Editing an antibody against a cupin domain protein

The target is a cupin domain-containing protein from Alphaproteobacteria, possibly one domain of a longer chain.

Target sequence: MFVALALAAAQTAVPADLDAVVAAPRNHVVLLENDEVRVLQVTVAPGETEAIHEHRWPSVIHIQSWQPAEDVRYAVRNGRMVELSRTALPAGAPPPAIWSPREEPHAITNKGSAPFRLFRVELKRPPR

The binder is an antibody Fv, starting from these heavy and light chains: VH: EVKLVESGGDLVKPGGSLKLSCAASGFTFSSHYMSWVRQTPDKRLEWVATITLSGDRKYYPDSVKGRFTISRDNAKNTLYLQMSSLKSEDTAMYYCARGSNTNFRTLDYWGQGTTVTVSS VL: DIELTQSPSSLTVTAGEKVTMSCKSSQSLDSADGSIKLLTWYQQKPGQPPKLLIYWASTRYSGVPDRFTGSGSGRDFTLTISSVQAEDLAVYYCQNGFNVHLTFGAGTKLELK

A model of the two together, with the target as the first chain:
């Protein structure tokens, strides 16, 4: 008789609100908000992993400081966060401004020695 | 000129209900998070509720969760607080407060308040 | 919940004196790289509602005189009034701006001799 150890696995409990400014407040500071836009200072310290969060609006992103990083994507399954993928971000910095669609729950780990920093301008009424 | 005017404070018995209103003018109401904060007789400030710009999210401390409901009518520039199952510890001055554009958890304008007294 | 402990509970000073009051948090209120400190100060004069004084630990709200200085980081924050004036007699509250569950300190009451 083989007894499988119960997987009291490191499944992360789902936060009540996965909005970036609620779920990962140390990494997502609101600089400006109205009914059209929300502007975030996004920062991940060297070696830090963000708390899991989502981005519910598409965004224009301005890169301030790019670092080697790992992006882990999650899904909610049976009331728990489950890892779906783990991707190393490209070593080279992206263009200074990029478009981001809505993002499902994720967490960035900064693998570099300086801060990972960007502005995120969330568009509450995306252009057609 | 920014104005926030609370109303509806009253003397009520324990277990009773009361609805507070806050009329807003002088700014774009729908562009701000709104909060209720109460000041108890000992001058302590206690956060009571916060509502998002559209009202799609509402936040409460455990002390009032399930008894109080924050709501807003952006067409009427009005914030509400529905209170039920009132207790003596709910006795306070209730302030309507506006969340800042630069940090919605910073309350950059407060009304004059309305007094709620819960007493038998 | 983030607890905020203010000290002293009251101060009695002479007009023109420099005063310093403390707010200590049960956890850090810094953003991830420490560039933003999410601590807010309010001033409440007798018979009036609180008024925003300082946000992000050190940024004065519009119209706040430069004798008011906020400082600190992590868990330890200070409000300084460089030369107290009669109109500064009030209770000063700190507030956690870090998470959605807002919490306030118990206040420091400033009185004039």
């Amino acid at each position: 008789m083989f007894v499988a150890l119960a997987l009291a696995a490191a499944q992360t409990a789902v936060p009540a609100d996965l909005d970036a400014v609620v779920a990962a407040p140390r990494n997502h500071v609101v600089l400006l908000e109205n009914d059209e836009v929300r502007v975030l200072q996004v920062t991940v310290a060297p070696g830090e992993t963000e708390a899991i969060h989502e981005h519910r609006w598409p965004s224009v992103i301005h890169i301030q400081s790019w670092q080697p990083a790992e992006d882990v994507r999650y899904a909610v399954r049976n009331g728990r966060m489950v890892e779906l993928s783990r991707t190393a971000l490209p070593a080279g910095a992206p263009p200074p401004a990029i478009w981001s669609p809505r993002e499902e729950p994720h967490a960035i780990t900064n693998k570099g020695s300086a801060p990972f920093r960007l502005f995120r301008v969330e568009l509450k009424r995306p252009p057609r | 000129e920014v104005k926030l005017v609370e109303s509806g404070g009253d003397l009520v018995k324990p277990g009773g209900s009361l609805k507070l209103s806050c009329a807003a003018s002088g700014f774009t109401f729908s562009s701000h998070y709104m909060s209720w904060v109460r000041q108890t007789p000992d001058k302590r400030l206690e956060w009571v509720a916060t509502i998002t710009l559209s009202g799609d999210r509402k936040y409460y401390p455990d002390s009032v969760k399930g008894r109080f409901t924050i709501s807003r009518d952006n067409a009427k520039n009005t914030l509400y607080l529905q209170m039920s199952s009132l207790k003596s510890e709910d006795t306070a001055m209730y302030y309507c407060a506006r969340g800042s554009n630069t940090n919605f958890r910073t309350l950059d304008y407060w009304g004059q308040g309305t007094t709620v007294t819960v007493s038998s | 919940d983030i607890e905020l402990t203010q000290s002293p509970s009251s101060l009695t000073v002479t007009a023109g004196e420099k005063v310093t009051m403390s707010c200590k948090s049960s956890q850090s209120l810094d953003s991830a790289d420490g560039s933003i400190k999410l601590l807010t100060w309010y001033q409440q004069k007798p018979g009036q509602p609180p008024k925003l004084l300082i946000y992000w630990a050190s940024t004065r709200y519009s119209g706040v005189p430069d004798r008011f200085t906020g400082s600190g980081s992590g868990r330890d924050f200070t409000l300084t009034i460089s030369s107290v004036q009669a109109e500064d007699l009030a209770v000063y509250y700190c507030q956690n701006g870090f998470n959605v569950h807002l919490t306030f300190g118990a206040g420091t009451k400033l009185e004039l001799k």

Residues are numbered sequentially along each chain, without an antibody numbering scheme. The site on the target combines a hydrophobic stretch (Val21, Val22, Pro25 and Val29 to Leu32), acidic residues (Asp17, Glu33, Asp35) and basic ones (Arg26, Arg56, Arg117). Every structure and binding change here is computed from modelled interfaces, and none is measured.

1. What impact do light Ser31Asp, Ser35Thr and Phe98Leu have on binding strength? It is predicted to increase. Leu98 rests against target Pro25 and Arg26 as the phenylalanine did, while positions 31 and 35 still only graze the target. Nearby, light Ser28 and Asp30 gain backbone hydrogen bonds to target Arg26, although light Ala32 and Asp33 lose some packing. A better seated light CDR1 may explain the gain, but no single edit can be credited. All three are kept, making this the best design so far.

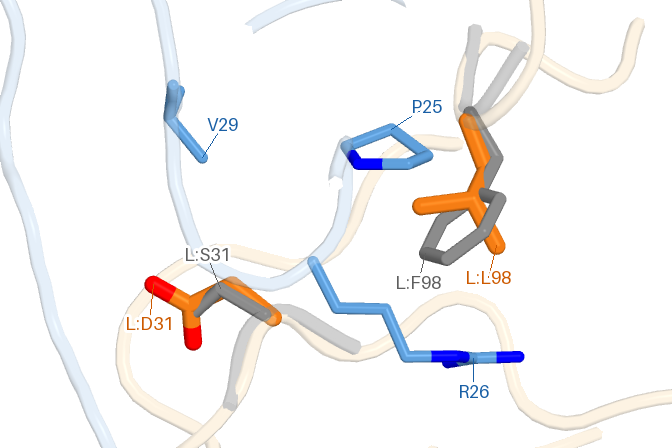
Light Phe98Leu and Ser31Asp beside target Pro25, Arg26 and Val29, with old side chains gray, new ones orange and target residues blue. In every panel, a dashed line is a polar contact in that particular model; the text goes by what most predictions agree on, which may be fewer bonds.

2. Do heavy Tyr59Lys with light Trp56Leu and Val100Ser make the antibody bind better? No, predicted binding is far worse, and no reliable complex emerges. Tyr59 was hydrogen bonded to target Asp17 and lay against Val22, Val100 also touched Val22, and Trp56 covered target Leu31. Stripping so much nonpolar surface from the hydrophobic stretch is a plausible cause. The edits are dropped.

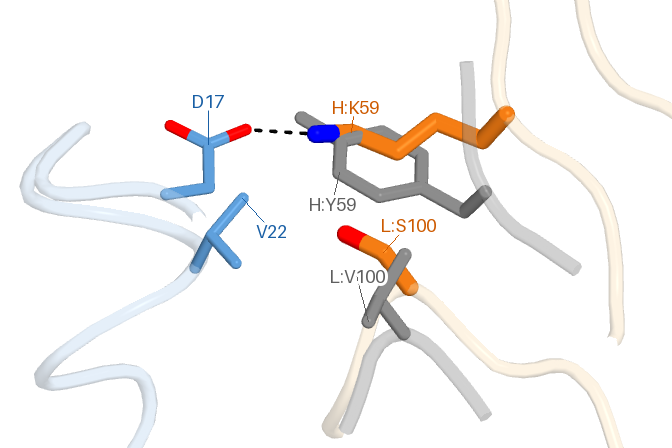
Heavy Tyr59Lys and light Val100Ser with target Asp17 and Val22.

3. How do heavy Leu53Phe, Asp56Gly, Arg57Gly and Arg105Pro affect complex formation? It is predicted to be strongly disfavoured, with no dependable placement on the target. Before, Leu53 leaned on target Glu33 and Asn34, heavy Asp56 and Arg57 formed salt bridges with target Arg56 and Asp17 respectively, and Arg105 bonded to the target Val21 backbone. Glycines cannot supply those charges and may loosen heavy CDR2. None of this is kept.

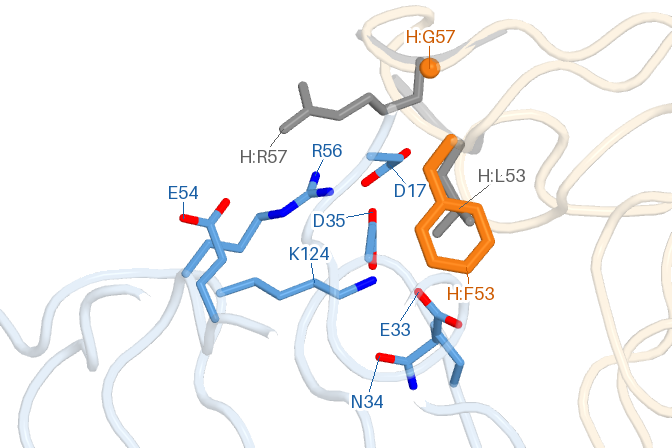
Heavy Leu53Phe and Arg57Gly, laid onto the earlier design's pose, near target Asp17, Glu33, Asn34 and Arg56.

4. Does the antibody bind better with light Leu38Tyr? No, about the same in the model. Leucine sat against target Val29, whereas tyrosine only brushes Pro25, His28 and Val29. Light Trp56 loses target Leu31, but light Asp31 settles on target Val29 and heavy Arg57 on target Arg56. These shifts seem to cancel, and leucine stays.

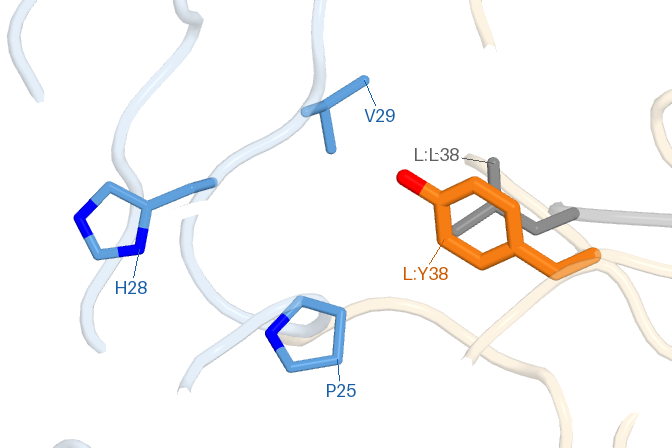
Light Leu38Tyr beside target Pro25, His28 and Val29.

5. Do heavy Asp56Glu and Asn101Asp with light Thr35Phe and Leu98Ser render the antibody less effective at binding? Yes, far less by prediction, and the model cannot place this mutant with confidence. Asn101 bonded backbone to backbone with target Glu33, so aspartate there could put two acids close together. Serine offers little to replace Leu98 on target Pro25 and Arg26, glutamate lengthens the partner of target Arg56, and phenylalanine adds bulk near target Arg117. Any of these might contribute, and all are discarded.

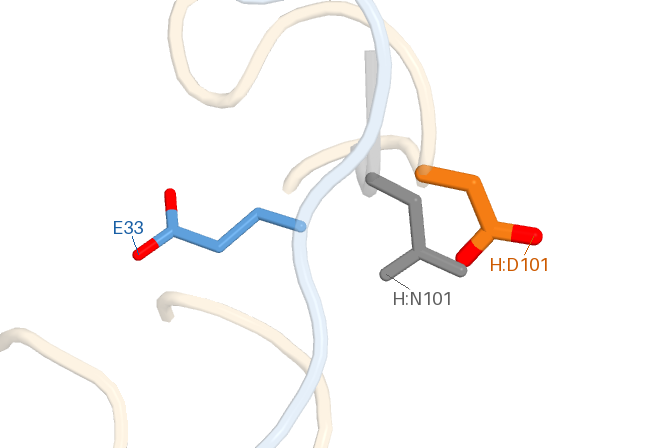
Heavy Asn101Asp next to target Glu33.

6. Would you say light Asp30Arg tends to improve or spoil binding? It is predicted to spoil it. The backbone hydrogen bond to target Arg26 survives, while heavy Phe104 loses its contact with target Val21. Reversing the charge in a loop that faces an arginine may be unfavourable, though the local contacts do not show why. Aspartate stays.

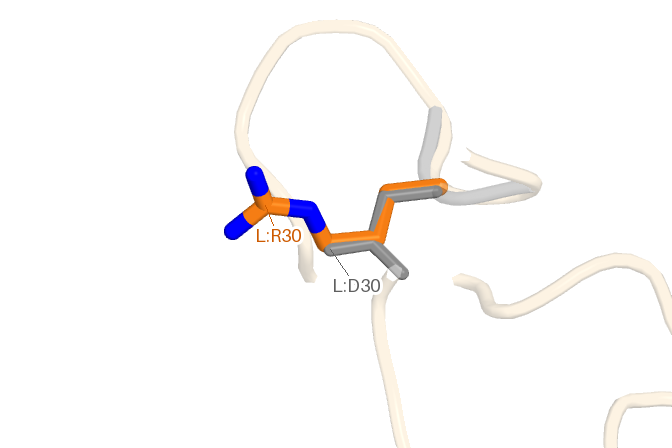
Light Asp30Arg, with no target residue close enough to be drawn.

7. What do heavy Arg105Gln with light Leu38Ala and Leu98Tyr do to binding strength? The prediction is a large decrease, without a trustworthy bound structure. The original residues contacted target Val21, Val29, and Pro25 with Arg26, respectively. Alanine may leave a gap over Val29, and tyrosine may fit poorly, although phenylalanine was accommodated at that position in the starting design. The best design so far is unchanged.

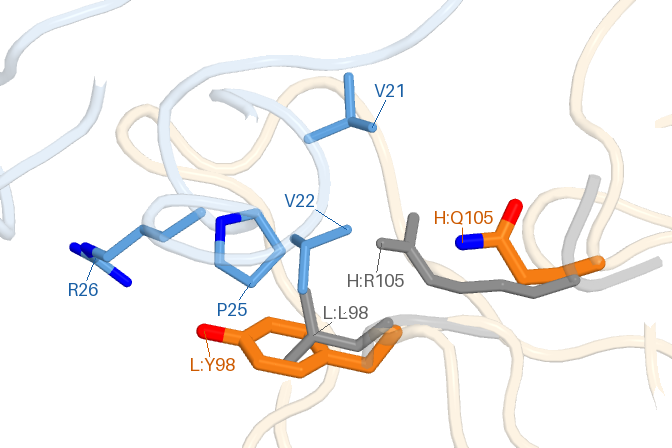
Light Leu98Tyr and heavy Arg105Gln near target Val21, Val22, Pro25 and Arg26.

8. Do heavy Arg57Lys, Thr102Gln and Arg105Leu with light Leu98Asn help binding? No, the mutant is predicted to bind far worse, and its position on the target is uncertain. Lysine keeps the charge that paired with target Asp17 but lacks arginine's broad bonding group. Polar side chains replace Thr102 on target Leu31 and Leu98 on target Pro25, and leucine cannot make the side-chain bond to target Val21. The causes cannot be separated, and the edits are dropped.

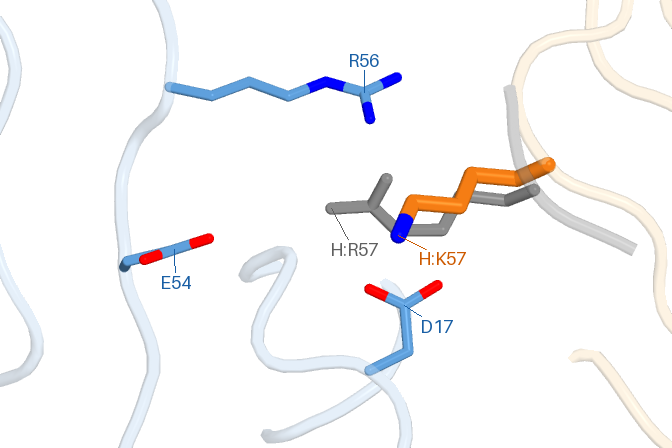
Heavy Arg57Lys among target Asp17, Glu54 and Arg56.

9. What happens to complex formation with heavy Arg105Thr? It is predicted to be essentially unaffected. Threonine gives up the hydrogen bond to the target Val21 backbone and makes no lasting contact. Heavy Thr102 also leaves target Leu31, while light Asn99 reaches target Pro25 and heavy Arg57 meets target Arg56. The bond thus looks dispensable, so its loss alone is unlikely to explain mutants 3, 7 and 8. Arginine is retained.

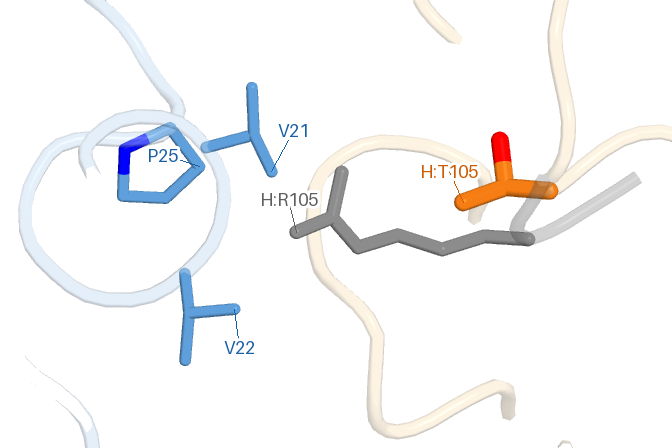
Heavy Arg105Thr near target Val21, Val22 and Pro25.

10. Does the antibody bind better with heavy Asp56Tyr? No, far worse in the model. Tyrosine lies against target Arg56 and Trp57, but the salt bridge to that arginine is gone. Since this is the only edit, it suggests that aromatic packing is a poor substitute for the charge pair here. Aspartate stays.

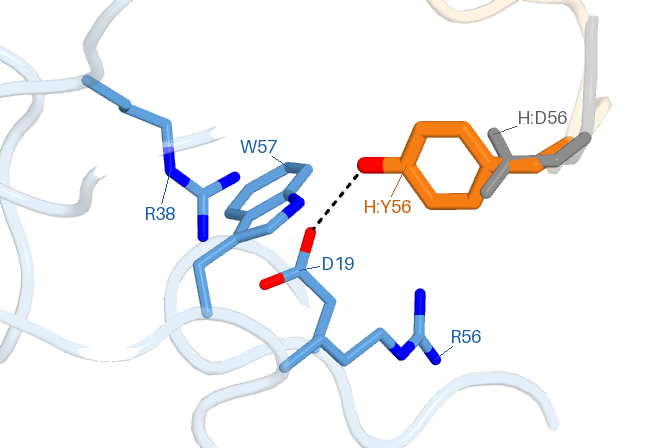
Heavy Asp56Tyr with target Asp19, Arg38, Arg56 and Trp57.

11. Do heavy Asp56Ile with light Leu29Pro and Asp30Glu make the antibody less effective at binding? Yes, it is expected to be much less effective. Isoleucine loses the salt bridge to target Arg56, and proline loses a faint contact with target Arg26, though Glu30 keeps its backbone bond there. Heavy Tyr59 also lets go of target Asp17, and heavy Ser31 of target Asn34. A new salt bridge from light Asp31 to target Arg117 apparently cannot offset the weakened heavy side. The edits are discarded.

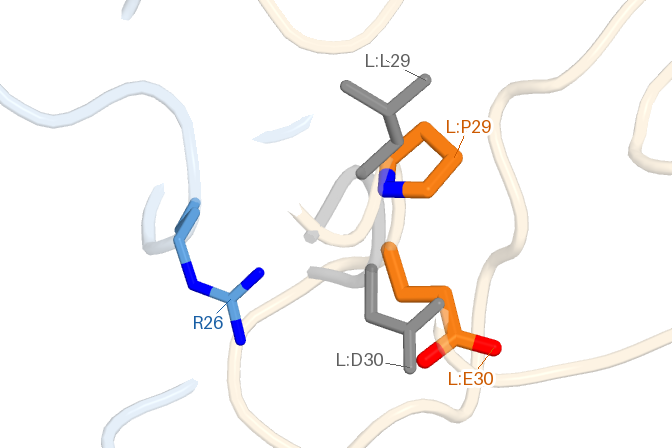
Light Asp30Glu and Leu29Pro beside target Arg26.

12. Is heavy Tyr33Asn likely to improve or spoil binding? It is predicted to improve it. Tyrosine pressed against target Glu33, which the smaller asparagine scarcely reaches. Light Asp33 regains target Pro115, and heavy Thr102 loses target Leu31. The contacts offer no clear explanation, though removing a bulky ring beside a charged group may relieve crowding. This mutant becomes the best design so far.

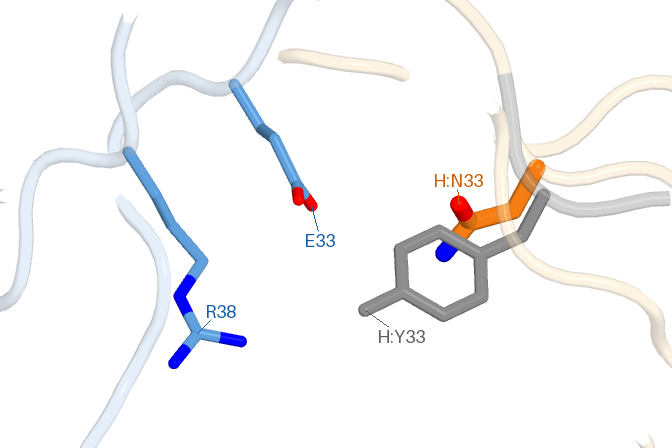
Heavy Tyr33Asn near target Glu33 and Arg38.

13. How does binding strength respond to heavy Leu53Val, Tyr59Arg and Asn101Asp with light Ser28Asn? It is predicted to fall sharply. Valine abandons leucine's seat on target Glu33, Asn34 and Asp35, and only grazes Lys124. Arg59 forms a salt bridge with target Asp17 in place of tyrosine's hydrogen bond and packing, while Asp101 and Asn28 preserve their backbone bonds. Heavy Asp56 loses its salt bridge to target Arg56. Disruption of heavy CDR2 probably outweighs the new contacts, which include heavy Ser30 bonding to target Asp35. Nothing is carried forward.

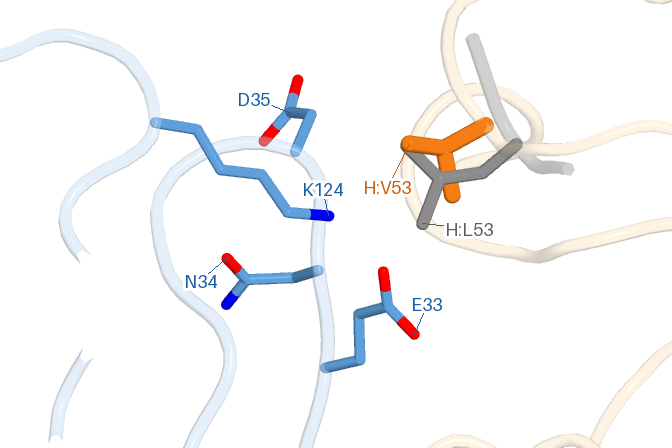
Heavy Leu53Val with target Glu33, Asn34, Asp35 and Lys124.

14. Do heavy Asn101Gln with light Gly97Ala, Asn99Thr and His101Val make the antibody bind better? Yes, predicted binding goes up. Glutamine keeps the backbone bond to target Glu33, and the edited light positions have no steady target contact before or after. Light Val100 now rests on target Val22 and heavy Arg57 on target Arg56, while light Asp33 leaves target Pro115. The light edits may help by shaping their loop, but individual contributions are unknown. All four join the best design so far.

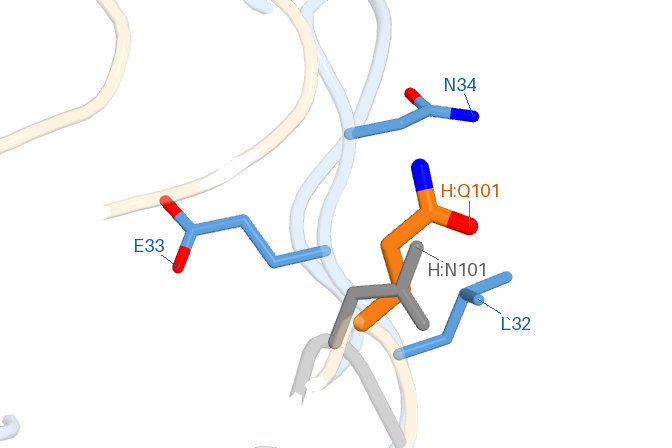
Heavy Asn101Gln beside target Leu32, Glu33 and Asn34.

15. What does heavy Tyr59Arg alone do to complex formation? It is predicted to disfavour it. Tyrosine hydrogen bonded to target Asp17 and packed against both Asp17 and Val22, whereas arginine merely skims these and Ala16. An opposite charge does not guarantee a salt bridge, and a rigid ring with a hydroxyl seems better suited to this mixed polar and nonpolar spot. Tyrosine stays.

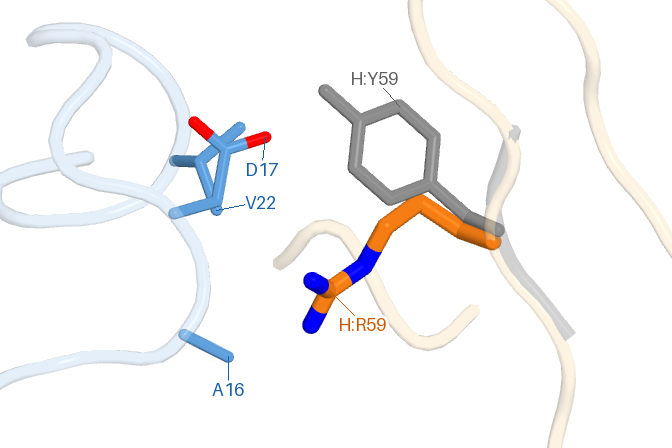
Heavy Tyr59Arg near target Ala16, Asp17 and Val22.

16. Does the antibody bind better with heavy Ser31Lys and Gln101Lys plus light Leu98Met? No, worse by prediction. Lys31 touches target Asp35 but lacks serine's hydrogen bond to it and its contact with Asn34. Lys101 and Met98 keep the earlier contacts, and neither lysine forms a salt bridge. Light Ser28 and Asp30 lose their backbone bonds to target Arg26, which may add to the cost. These edits are dropped.

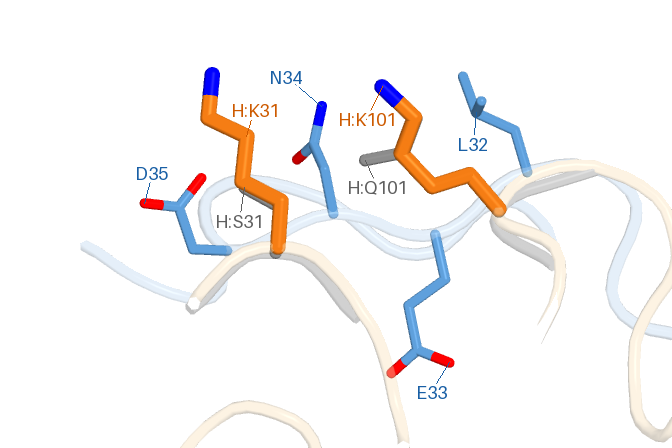
Heavy Gln101Lys and Ser31Lys along target Leu32, Glu33, Asn34 and Asp35.

17. Does light Asp33Gln render the antibody less effective at binding? No, it is predicted to be about equally effective. The salt bridge with target Arg117 becomes a hydrogen bond with added packing, and contact with target Thr43 persists, though light Ala32 loses target Asn27. A neutral polar partner appears sufficient for this arginine. Aspartate is retained.

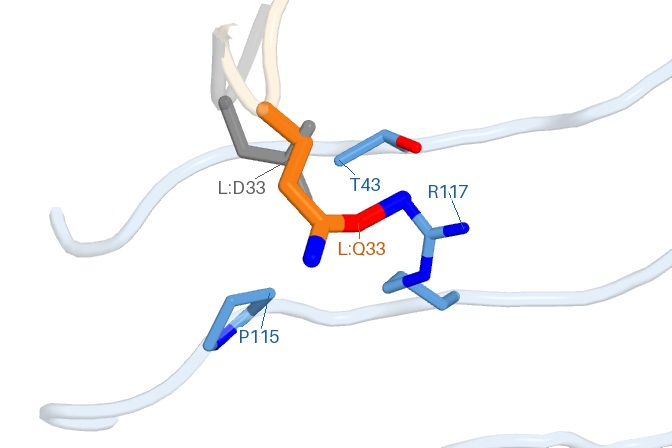
Light Asp33Gln with target Thr43, Pro115 and Arg117.

The best design overall is mutant 14, which has a confidently modelled interface and is predicted to bind far better than the start. It carries heavy Tyr33Asn and Asn101Gln, and light Ser31Asp, Ser35Thr, Gly97Ala, Phe98Leu, Asn99Thr and His101Val.

Final sequences: VH: EVKLVESGGDLVKPGGSLKLSCAASGFTFSSHNMSWVRQTPDKRLEWVATITLSGDRKYYPDSVKGRFTISRDNAKNTLYLQMSSLKSEDTAMYYCARGSQTNFRTLDYWGQGTTVTVSS VL: DIELTQSPSSLTVTAGEKVTMSCKSSQSLDDADGTIKLLTWYQQKPGQPPKLLIYWASTRYSGVPDRFTGSGSGRDFTLTISSVQAEDLAVYYCQNALTVVLTFGAGTKLELK

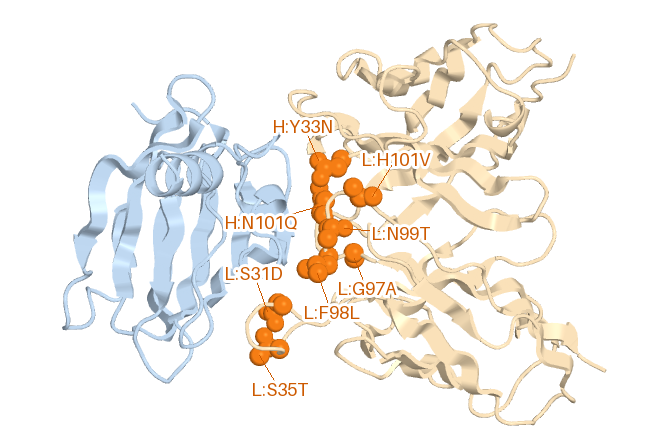
The whole final complex, with the target pale blue, the binder pale orange and side chains that differ from the start as orange spheres.

The predictions favour a short acid at heavy 56 facing target Arg56 and a tyrosine at heavy 59 spanning target Asp17 and Val22. Single edits also support a smaller polar residue over tyrosine at heavy 33 and aspartate over arginine at light 30. Heavy Arg57 on target Asp17, and heavy Leu53 and Ser31 on the target loop around Asn34 and Asp35, look worth keeping, though they were only changed alongside other edits.

The favoured interface covers the hydrophobic stretch with nonpolar side chains: heavy Phe104 on target Val21 and Val30, and light Val100 on Val22, Leu98 on Pro25, Ile36 and Leu38 on Val29, and Trp56 on Leu31. Backbone hydrogen bonds tie light CDR1 to target Arg26 and heavy 101, uncharged in the better designs, to target Glu33. There is some freedom at heavy 105, light 33 and light 38, which accept threonine, glutamine and tyrosine respectively. The predictions argue against trading the heavy Asp56 salt bridge for packing, adding positive charges simply because target acids are near, and changing several contacting side chains to very different ones at once.